Student: The target is a LysM domain-containing protein from Bacillaceae.

Target sequence: MLGLVLFAGAAAAEKHYEVQSGDNVYRISQNYQVDVNAIIAANPSLSDPTYIKPGQTIKIPDESGTSFTVTAYTAGPESTGKEPGDPAYGITASGKVVEEGRTVACPQSLPFGTKIHIPKLDETYVCEDRGSAITNGHLDIYMEDLDDALEFGVQELQAKVWTY

Starting minibinder: MEEKRRILANMQEMWFGIPPGSEEAAEAYEQFENMPDEQVDAVYDEHEKQMRRPFGDEFFEEFLAEQ

Folding the sequences together gives this model.
């Protein structure tokens, strides 16, 4: 709680922390009182968030969240290669059934169950799926309608990330 | 495979915050019981990756020992 000492000015966006010997991302998240997965999301260049080295700089996200490259996909063969009737049709990598407004494919660095709120879309998604093209800094939101997914295209959007 | 399906359901409960004994938990168990073996293996592998990566192999082995 002491890390929440008053910020006059509040306009400052992000902070940077230089890793010290013995640090890990979880301890850094506790010190800043920021969700560990929010820090992981804000640092897409980390190849392995469980191993950070002294001297590295870690970005600490603020209330505005983190920018992602966001695309959209459907359950159909155009996105997945699966047809209705296939055993895995509509089943995400985590075993959840796809649901528009909830299902997002996330990078491996964000565990299943991670919450993703995108204010511009006014939606809160859950990391339920994966894709070989969905790497750090990318999100792929599930949509039922192919035309909607195509119209969405590729957008750069702010997202707030947390876990429970 | 019966043990693997049970462990998978427990991992899903953990990641998604599903209360043990809830209706949602029962639906997940039923889903995995009806799922083909190959698909269960694939889903299990994805959950195992998450269990190991953020917390290391020791955490996952301790989780398994408690199942």
């Amino acid at each position: 709680m002491l890390g929440l000492v008053l910020f006059a000015g509040a306009a400052a966006a992000e902070k940077h922390y230089e890793v010290q010997s013995g640090d890990n991302v979880y301890r850094i998240s506790q010190n800043y009182q920021v969700d560990v997965n929010a820090i992981i999301a804000a640092n897409p260049s980390l190849s392995d968030p469980t191993y950070i080295k002294p001297g590295q700089t870690i970005k600490i996200p603020d209330e505005s969240g983190t920018s992602f490259t966001v695309t959209a996909y459907t359950a159909g063969p155009e996105s997945t290669g699966k047809e209705p009737g296939d055993p895995a049709y509509g089943i995400t990598a985590s075993g959840k059934v796809v649901e528009e407004g909830r299902t997002v494919a996330c990078p491996q660095s964000l565990p299943f169950g991670t919450k993703i709120h995108i204010p511009k879309l006014d939606e809160t998604y859950v990391c339920e799926d994966r894709g070989s093209a969905i790497t750090n800094g990318h999100l792929d939101i599930y949509m039922e309608d192919l035309d909607d997914a195509l119209e969405f295209g590729v957008q750069e959007l702010q997202a707030k990330v947390w876990t429970y | 495979m019966e043990e693997k399906r049970r462990i998978l359901a427990n991992m899903q409960e953990m990641w998604f915050g599903i209360p043990p004994g809830s209706e949602e938990a029962a639906e997940a168990y039923e889903q995995f019981e009806n799922m083909p073996d190959e698909q269960v293996d694939a889903v299990y592998d994805e959950h195992e990756k998450q269990m190991r990566r953020p917390f290391g192999d020791e955490f996952f082995e301790e989780f398994l020992a408690e199942q």

Tutor: All the structures and binding outcomes here are computed predictions, not measurements.

Student: Can you tell me whether p.Trp15Ser in the binder improves or worsens binding?

Tutor: It improves predicted binding, so this design becomes the parent for further swaps. Trp15, on the binder's first helix, rests against target Pro111 and Phe112, while serine keeps only Phe112. Losing a contact doesn't explain a gain, though the bulky indole may crowd this spot.

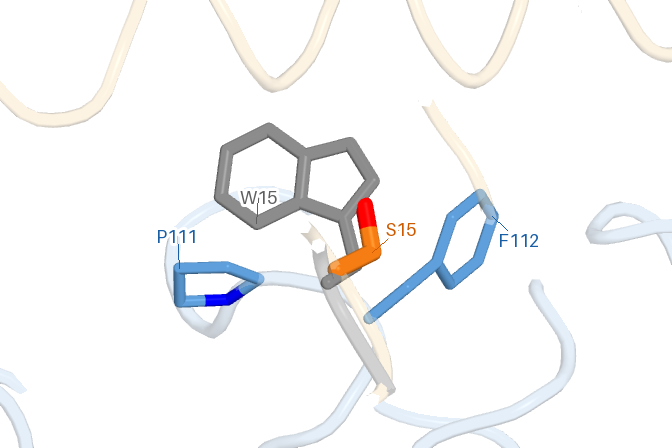
The p.Trp15Ser swap, with the old side chain gray, the new one orange, and target Pro111 and Phe112 blue. Only one of the repeated predictions is pictured each time, with dashes for its possible hydrogen bonds; a bond that most other predictions lack is treated as absent in the text.

Student: Could p.Phe16Asp + p.Glu66Ile boost binding?

Tutor: No, predicted binding falls sharply. Binder Phe16 nestles among target Ser94, Lys96, Phe112, Gly113, Val126 and Glu128, and this design has no reliable placement. Burying a negative charge near target Glu128 is the likelier problem, since binder Glu66, on helix 4, makes no lasting contact.

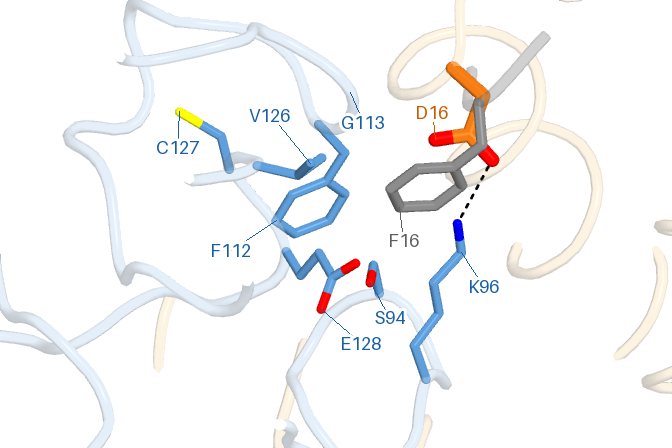
The p.Phe16Asp swap among target Phe112, Val126 and Glu128.

Student: Claim: p.Glu46Asp + p.Lys49Arg binds better than the parent. Agree or disagree?

Tutor: Disagree; it is predicted to bind worse. On helix 3, Asp46 still meets target Phe112 and adds a salt bridge to target Arg130, while either residue at 49 only grazes target Gln108. But binder Ser15, Gln39 and Val43 lose their respective contacts with target Phe112, Ala88 and Gly95, which may outweigh the bridge.

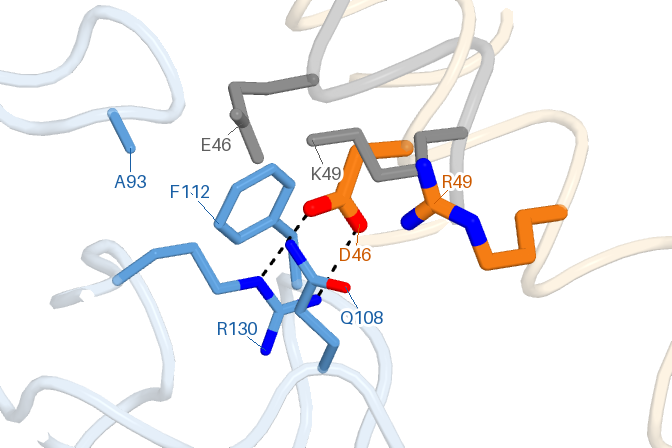
The p.Glu46Asp + p.Lys49Arg swaps beside target Gln108, Phe112 and Arg130.

Student: Does p.Gln12Trp + p.Gln31Ser + p.Gln50Leu + p.Arg53Gln make a better binder?

Tutor: No, a far worse one is predicted, with no dependable binding position. The original residues hydrogen-bond to the target backbone at Ser94, Gly95, Phe112 and Ser47, respectively. Those bonds probably need polar groups with the proper reach, but no single swap can be blamed.

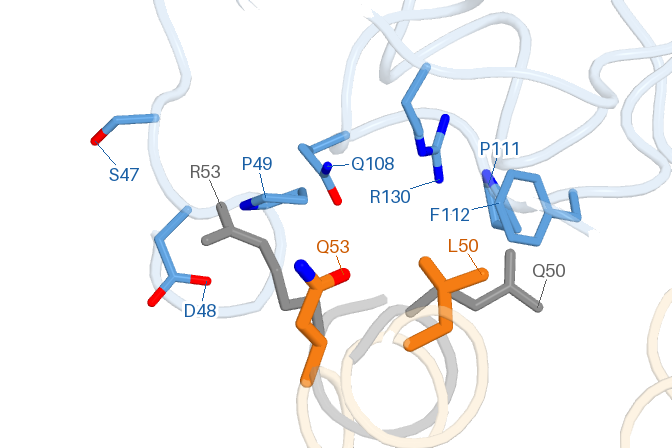
The p.Gln50Leu + p.Arg53Gln swaps near target Ser47, Pro111 and Phe112.

Student: What's the outcome of p.Phe16Met + p.Lys49Arg + p.Glu62Asp + p.Phe63Met?

Tutor: A large predicted reduction, and the complex becomes uncertain. In the parent, Lys49 hardly reaches the target, and Glu62 and Phe63 make no stable contact. Suspicion falls on Met16, which is hydrophobic but may not fill the pocket as a flat ring does.

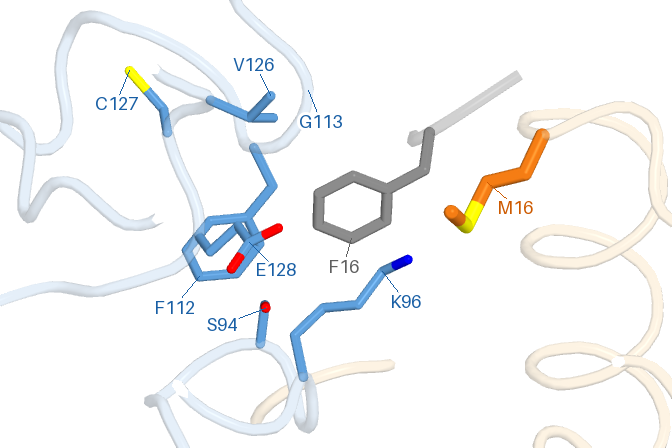
The p.Phe16Met swap, overlaid on the parent's pose, with target Lys96, Phe112 and Val126.

Student: Is p.His47Phe harmful or helpful to the complex?

Tutor: Neither; it is predicted to be roughly neutral, so the parent stays. Both rings lie against target Ser94 and Phe112, but phenylalanine gives up histidine's hydrogen bond to the Ser94 backbone. Hydrophobic packing may compensate.

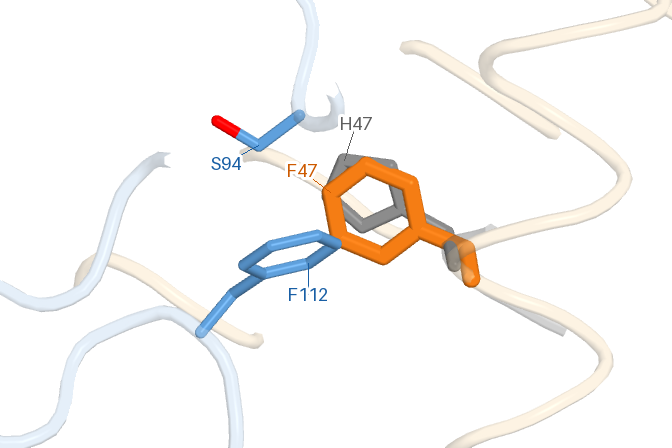
The p.His47Phe swap against target Ser94 and Phe112.

Student: Can you tell me whether p.Ser15Phe + p.His47Ser improves or worsens binding?

Tutor: It worsens modelled binding. Phe15 touches target Phe112 as serine does, but Ser47 loses hold of target Ser94 and Phe112. New contacts, from binder Phe32 to target Gly95 and binder Glu46 to target Arg130, don't make up the difference. The missing ring at 47 may be responsible, or the renewed bulk at 15.

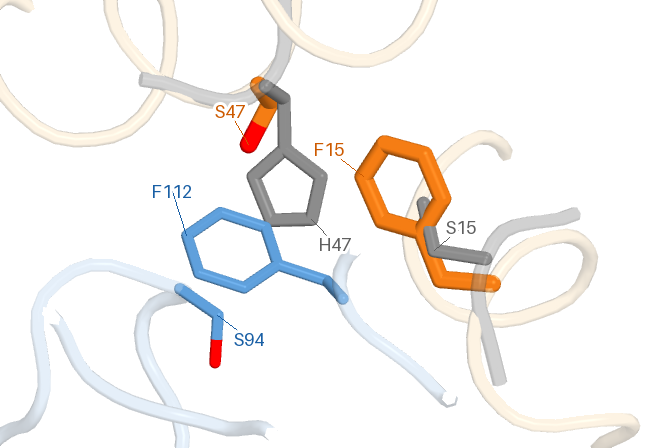
The p.Ser15Phe + p.His47Ser swaps with target Ser94 and Phe112.

Student: Could p.Phe16Gln + p.Glu66Tyr strengthen binding?

Tutor: No, it is expected to weaken binding greatly, and no convincing complex emerges. Glutamine puts a polar amide where Phe16 meets hydrophobic target Phe112 and Val126. With Glu66 outside the interface, the lost ring is again the likely cause, though it never changes alone.

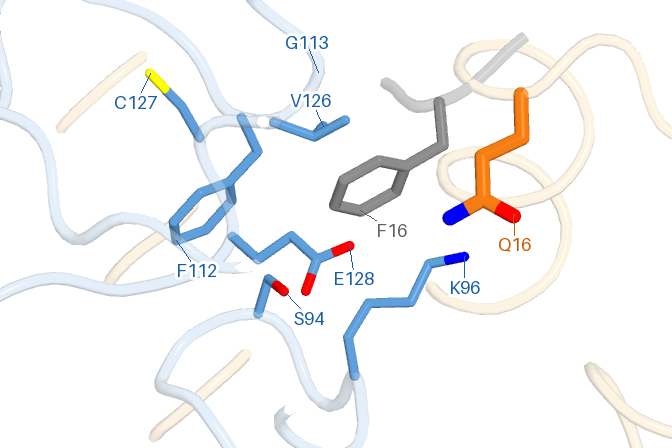
The p.Phe16Gln swap, overlaid on the parent's pose, with target Phe112, Val126 and Glu128.

Student: Claim: p.Gln39Val + p.Ala42Asp beats the parent. Agree or disagree?

Tutor: Agree, it is predicted to bind better, and both swaps carry forward. Gln39 touches only target Ala88, whereas Val39 also reaches Pro87 and Ile91 in that loop. Binder Met35 now meets target Ile91 and Gly95 too. Position 42 makes no steady contact either way, so the gain plausibly comes from matching a nonpolar patch with a nonpolar side chain.

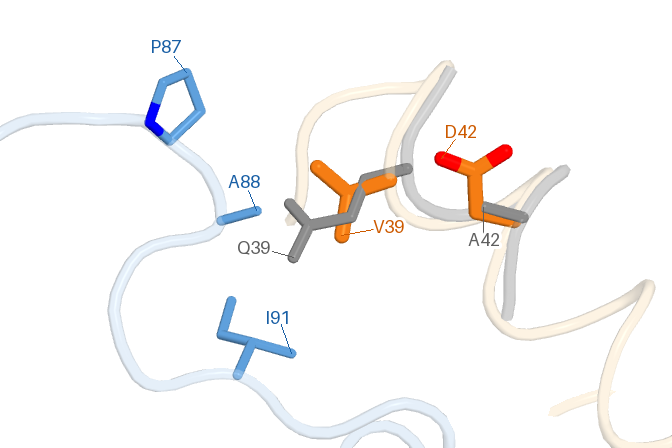
The p.Gln39Val + p.Ala42Asp swaps with target Pro87, Ala88 and Ile91.

Student: Does p.Glu46Ile + p.Gln50Arg make this a better binder?

Tutor: No, a much worse one in the predictions, without a trustworthy placement. Binder Glu46 lies against target Ala93 and Phe112, while binder Gln50 covers target Pro111 and Phe112 and hydrogen-bonds to the Phe112 backbone and Arg130. Removing an acid and adding arginine near that positive target residue could cause repulsion.

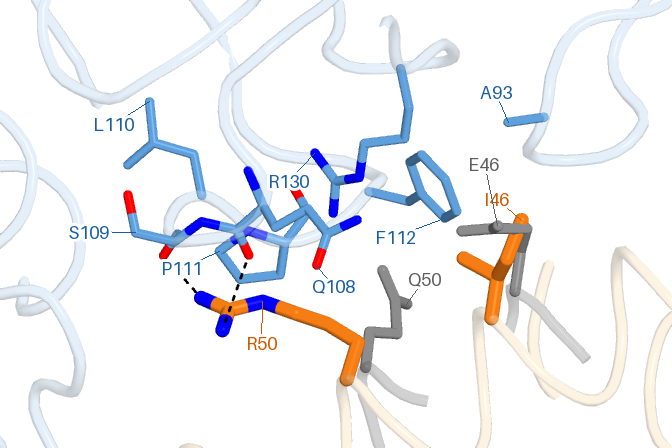
The p.Glu46Ile + p.Gln50Arg swaps near target Ala93, Phe112 and Arg130.

Student: What's the binding outcome of p.Pro54Val + p.Glu66Gln?

Tutor: A predicted improvement, giving a new parent. Pro54 only brushes target Thr50, whereas Val54 settles against target Pro111. Replacing proline may also steady helix 3. Position 66 stays out of contact, although its contribution isn't isolated.

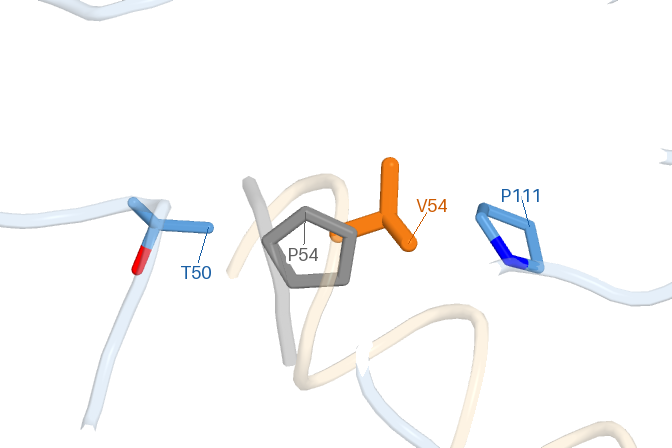
The p.Pro54Val swap with target Thr50 and Pro111.

Student: Is p.Glu13Leu + p.Ala26Lys + p.Glu33Lys + p.His47Phe harmful or helpful?

Tutor: Helpful, by prediction, and all four enter the parent. Positions 13, 26 and 33 have no consistent target contact before or after, and Phe47 again keeps the packing without the hydrogen bond. Binder Ser15 gains a hydrogen bond to the target Phe112 backbone, binder Gln12 meets target Lys96, and binder Phe32 meets target Gly95, while Val54 slips from target Pro111. Since p.His47Phe alone looks neutral in an earlier parent, the other swaps may help indirectly.

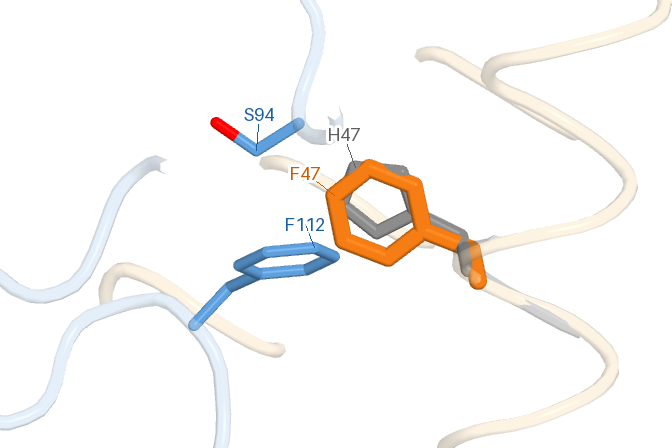
The p.His47Phe swap beside target Ser94 and Phe112.

Student: Can you tell me whether p.Gln50Tyr improves or worsens binding?

Tutor: It worsens computed binding. Tyrosine keeps target Pro111 but loses the packing on Phe112 and the hydrogen bonds to that residue's backbone and target Arg130. Binder Arg53 also moves its hydrogen bond from the backbone of target Ser47 to that of Gln108. A slim amide, able to both donate and accept, seems to fit better.

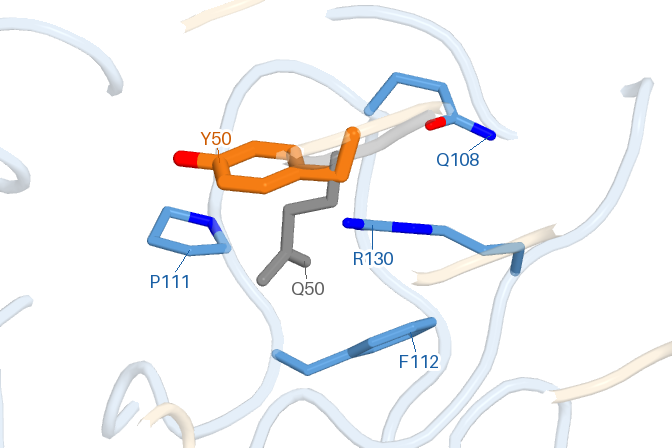
The p.Gln50Tyr swap among target Pro111, Phe112 and Arg130.

Student: Could p.Gln12Glu + p.Gly17Gln + p.Ile18Val + p.Glu46Asp boost binding?

Tutor: No, predicted binding drops steeply, leaving no clear docking position. Unlike Gln12, glutamate cannot donate a hydrogen bond to the target Ser94 backbone, and Asp46 has less reach toward target Ala93 and Phe112. Binder Gly17 and Ile18 only skim the target but may shape the loop after Phe16. Any of these could contribute.

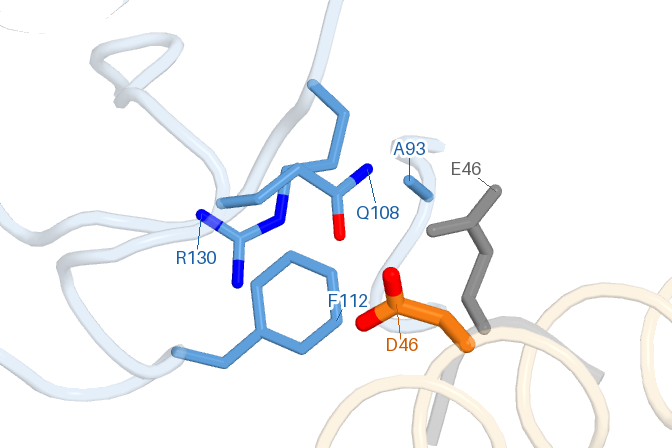
The p.Glu46Asp swap, overlaid on the parent's pose, with target Ala93, Phe112 and Arg130.

Student: Claim: p.Glu46Pro binds better than the parent. Agree or disagree?

Tutor: Disagree; it is predicted to bind far worse, with no reliable arrangement on the target. Proline lacks the backbone NH that a helix needs. Beyond removing glutamate from target Ala93 and Phe112, it probably distorts the helix carrying binder Phe47 and Gln50.

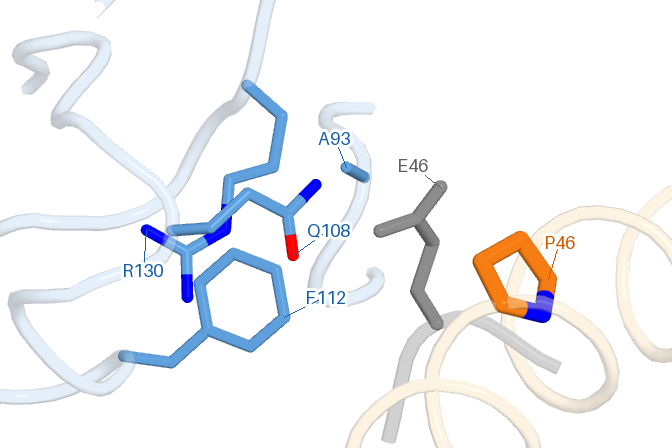
The p.Glu46Pro swap, overlaid on the parent's pose, near target Ala93 and Phe112.

Student: Does p.Ser15Gly + p.Glu46Tyr + p.Arg53Tyr + p.Val54Ile make a better binder?

Tutor: No, a far worse one is predicted. Gly15 loses serine's hydrogen bond and most of its contact with target Phe112. Yet Tyr46 keeps its packing and adds target Arg130, Tyr53 keeps the bond to target Ser47 and adds Pro49 and Ser109, and Ile54 rests on target Pro111. The contacts don't readily explain so large a drop.

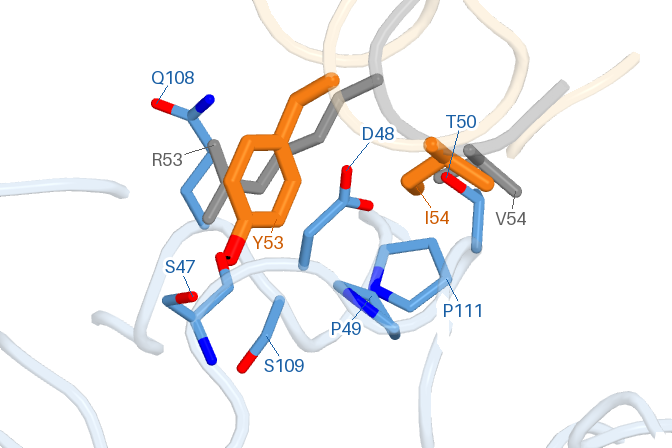
The p.Arg53Tyr + p.Val54Ile swaps near target Ser47, Pro49, Gln108 and Pro111.

Student: Which design is best overall?

Tutor: The one combining p.Glu13Leu + p.Trp15Ser + p.Ala26Lys + p.Glu33Lys + p.Gln39Val + p.Ala42Asp + p.His47Phe + p.Pro54Val + p.Glu66Gln. It is predicted to bind far better than the start, with a confidently modelled interface.

Its sequence: MEEKRRILANMQLMSFGIPPGSEEAKEAYEQFKNMPDEVVDDVYDEFEKQMRRVFGDEFFEEFLAQQ

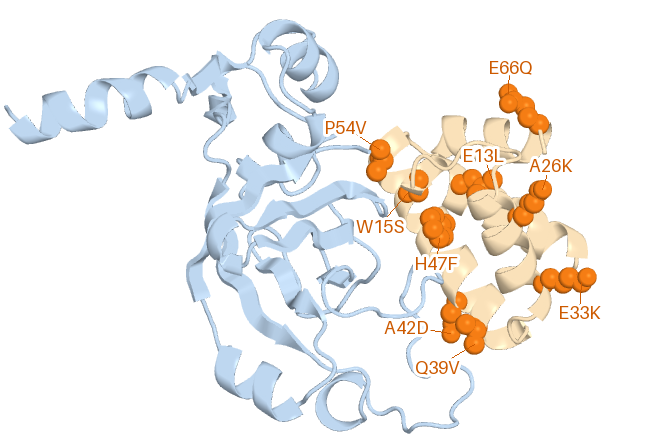
The final complex, with the target pale blue, the binder pale orange, and side chains that differ from the start as orange spheres.

Student: So what does this target want from a binder?

Tutor: The predictions favor close packing around target Phe112 and Ser94, with phenylalanine at binder position 16, a small serine at 15, glutamate at 46, and a histidine or phenylalanine ring at 47. Compact nonpolar residues suit the neighboring surface, with binder Val39 on target Pro87, Ala88 and Ile91, and binder Val43 on target Ser94 and Gly95.

Around that core, they favor long polar side chains that hydrogen-bond to the target backbone, namely binder Gln12, Gln31, Gln50 and Arg53. Binder Glu24 adds a salt bridge to target Lys96.

They disfavor tryptophan at binder position 15, proline at 46 and tyrosine at 50. Every design replacing Phe16, Glu46 or Gln50 is predicted to bind worse, though most carry other swaps too, so keep those residues even when a replacement offers extra contacts.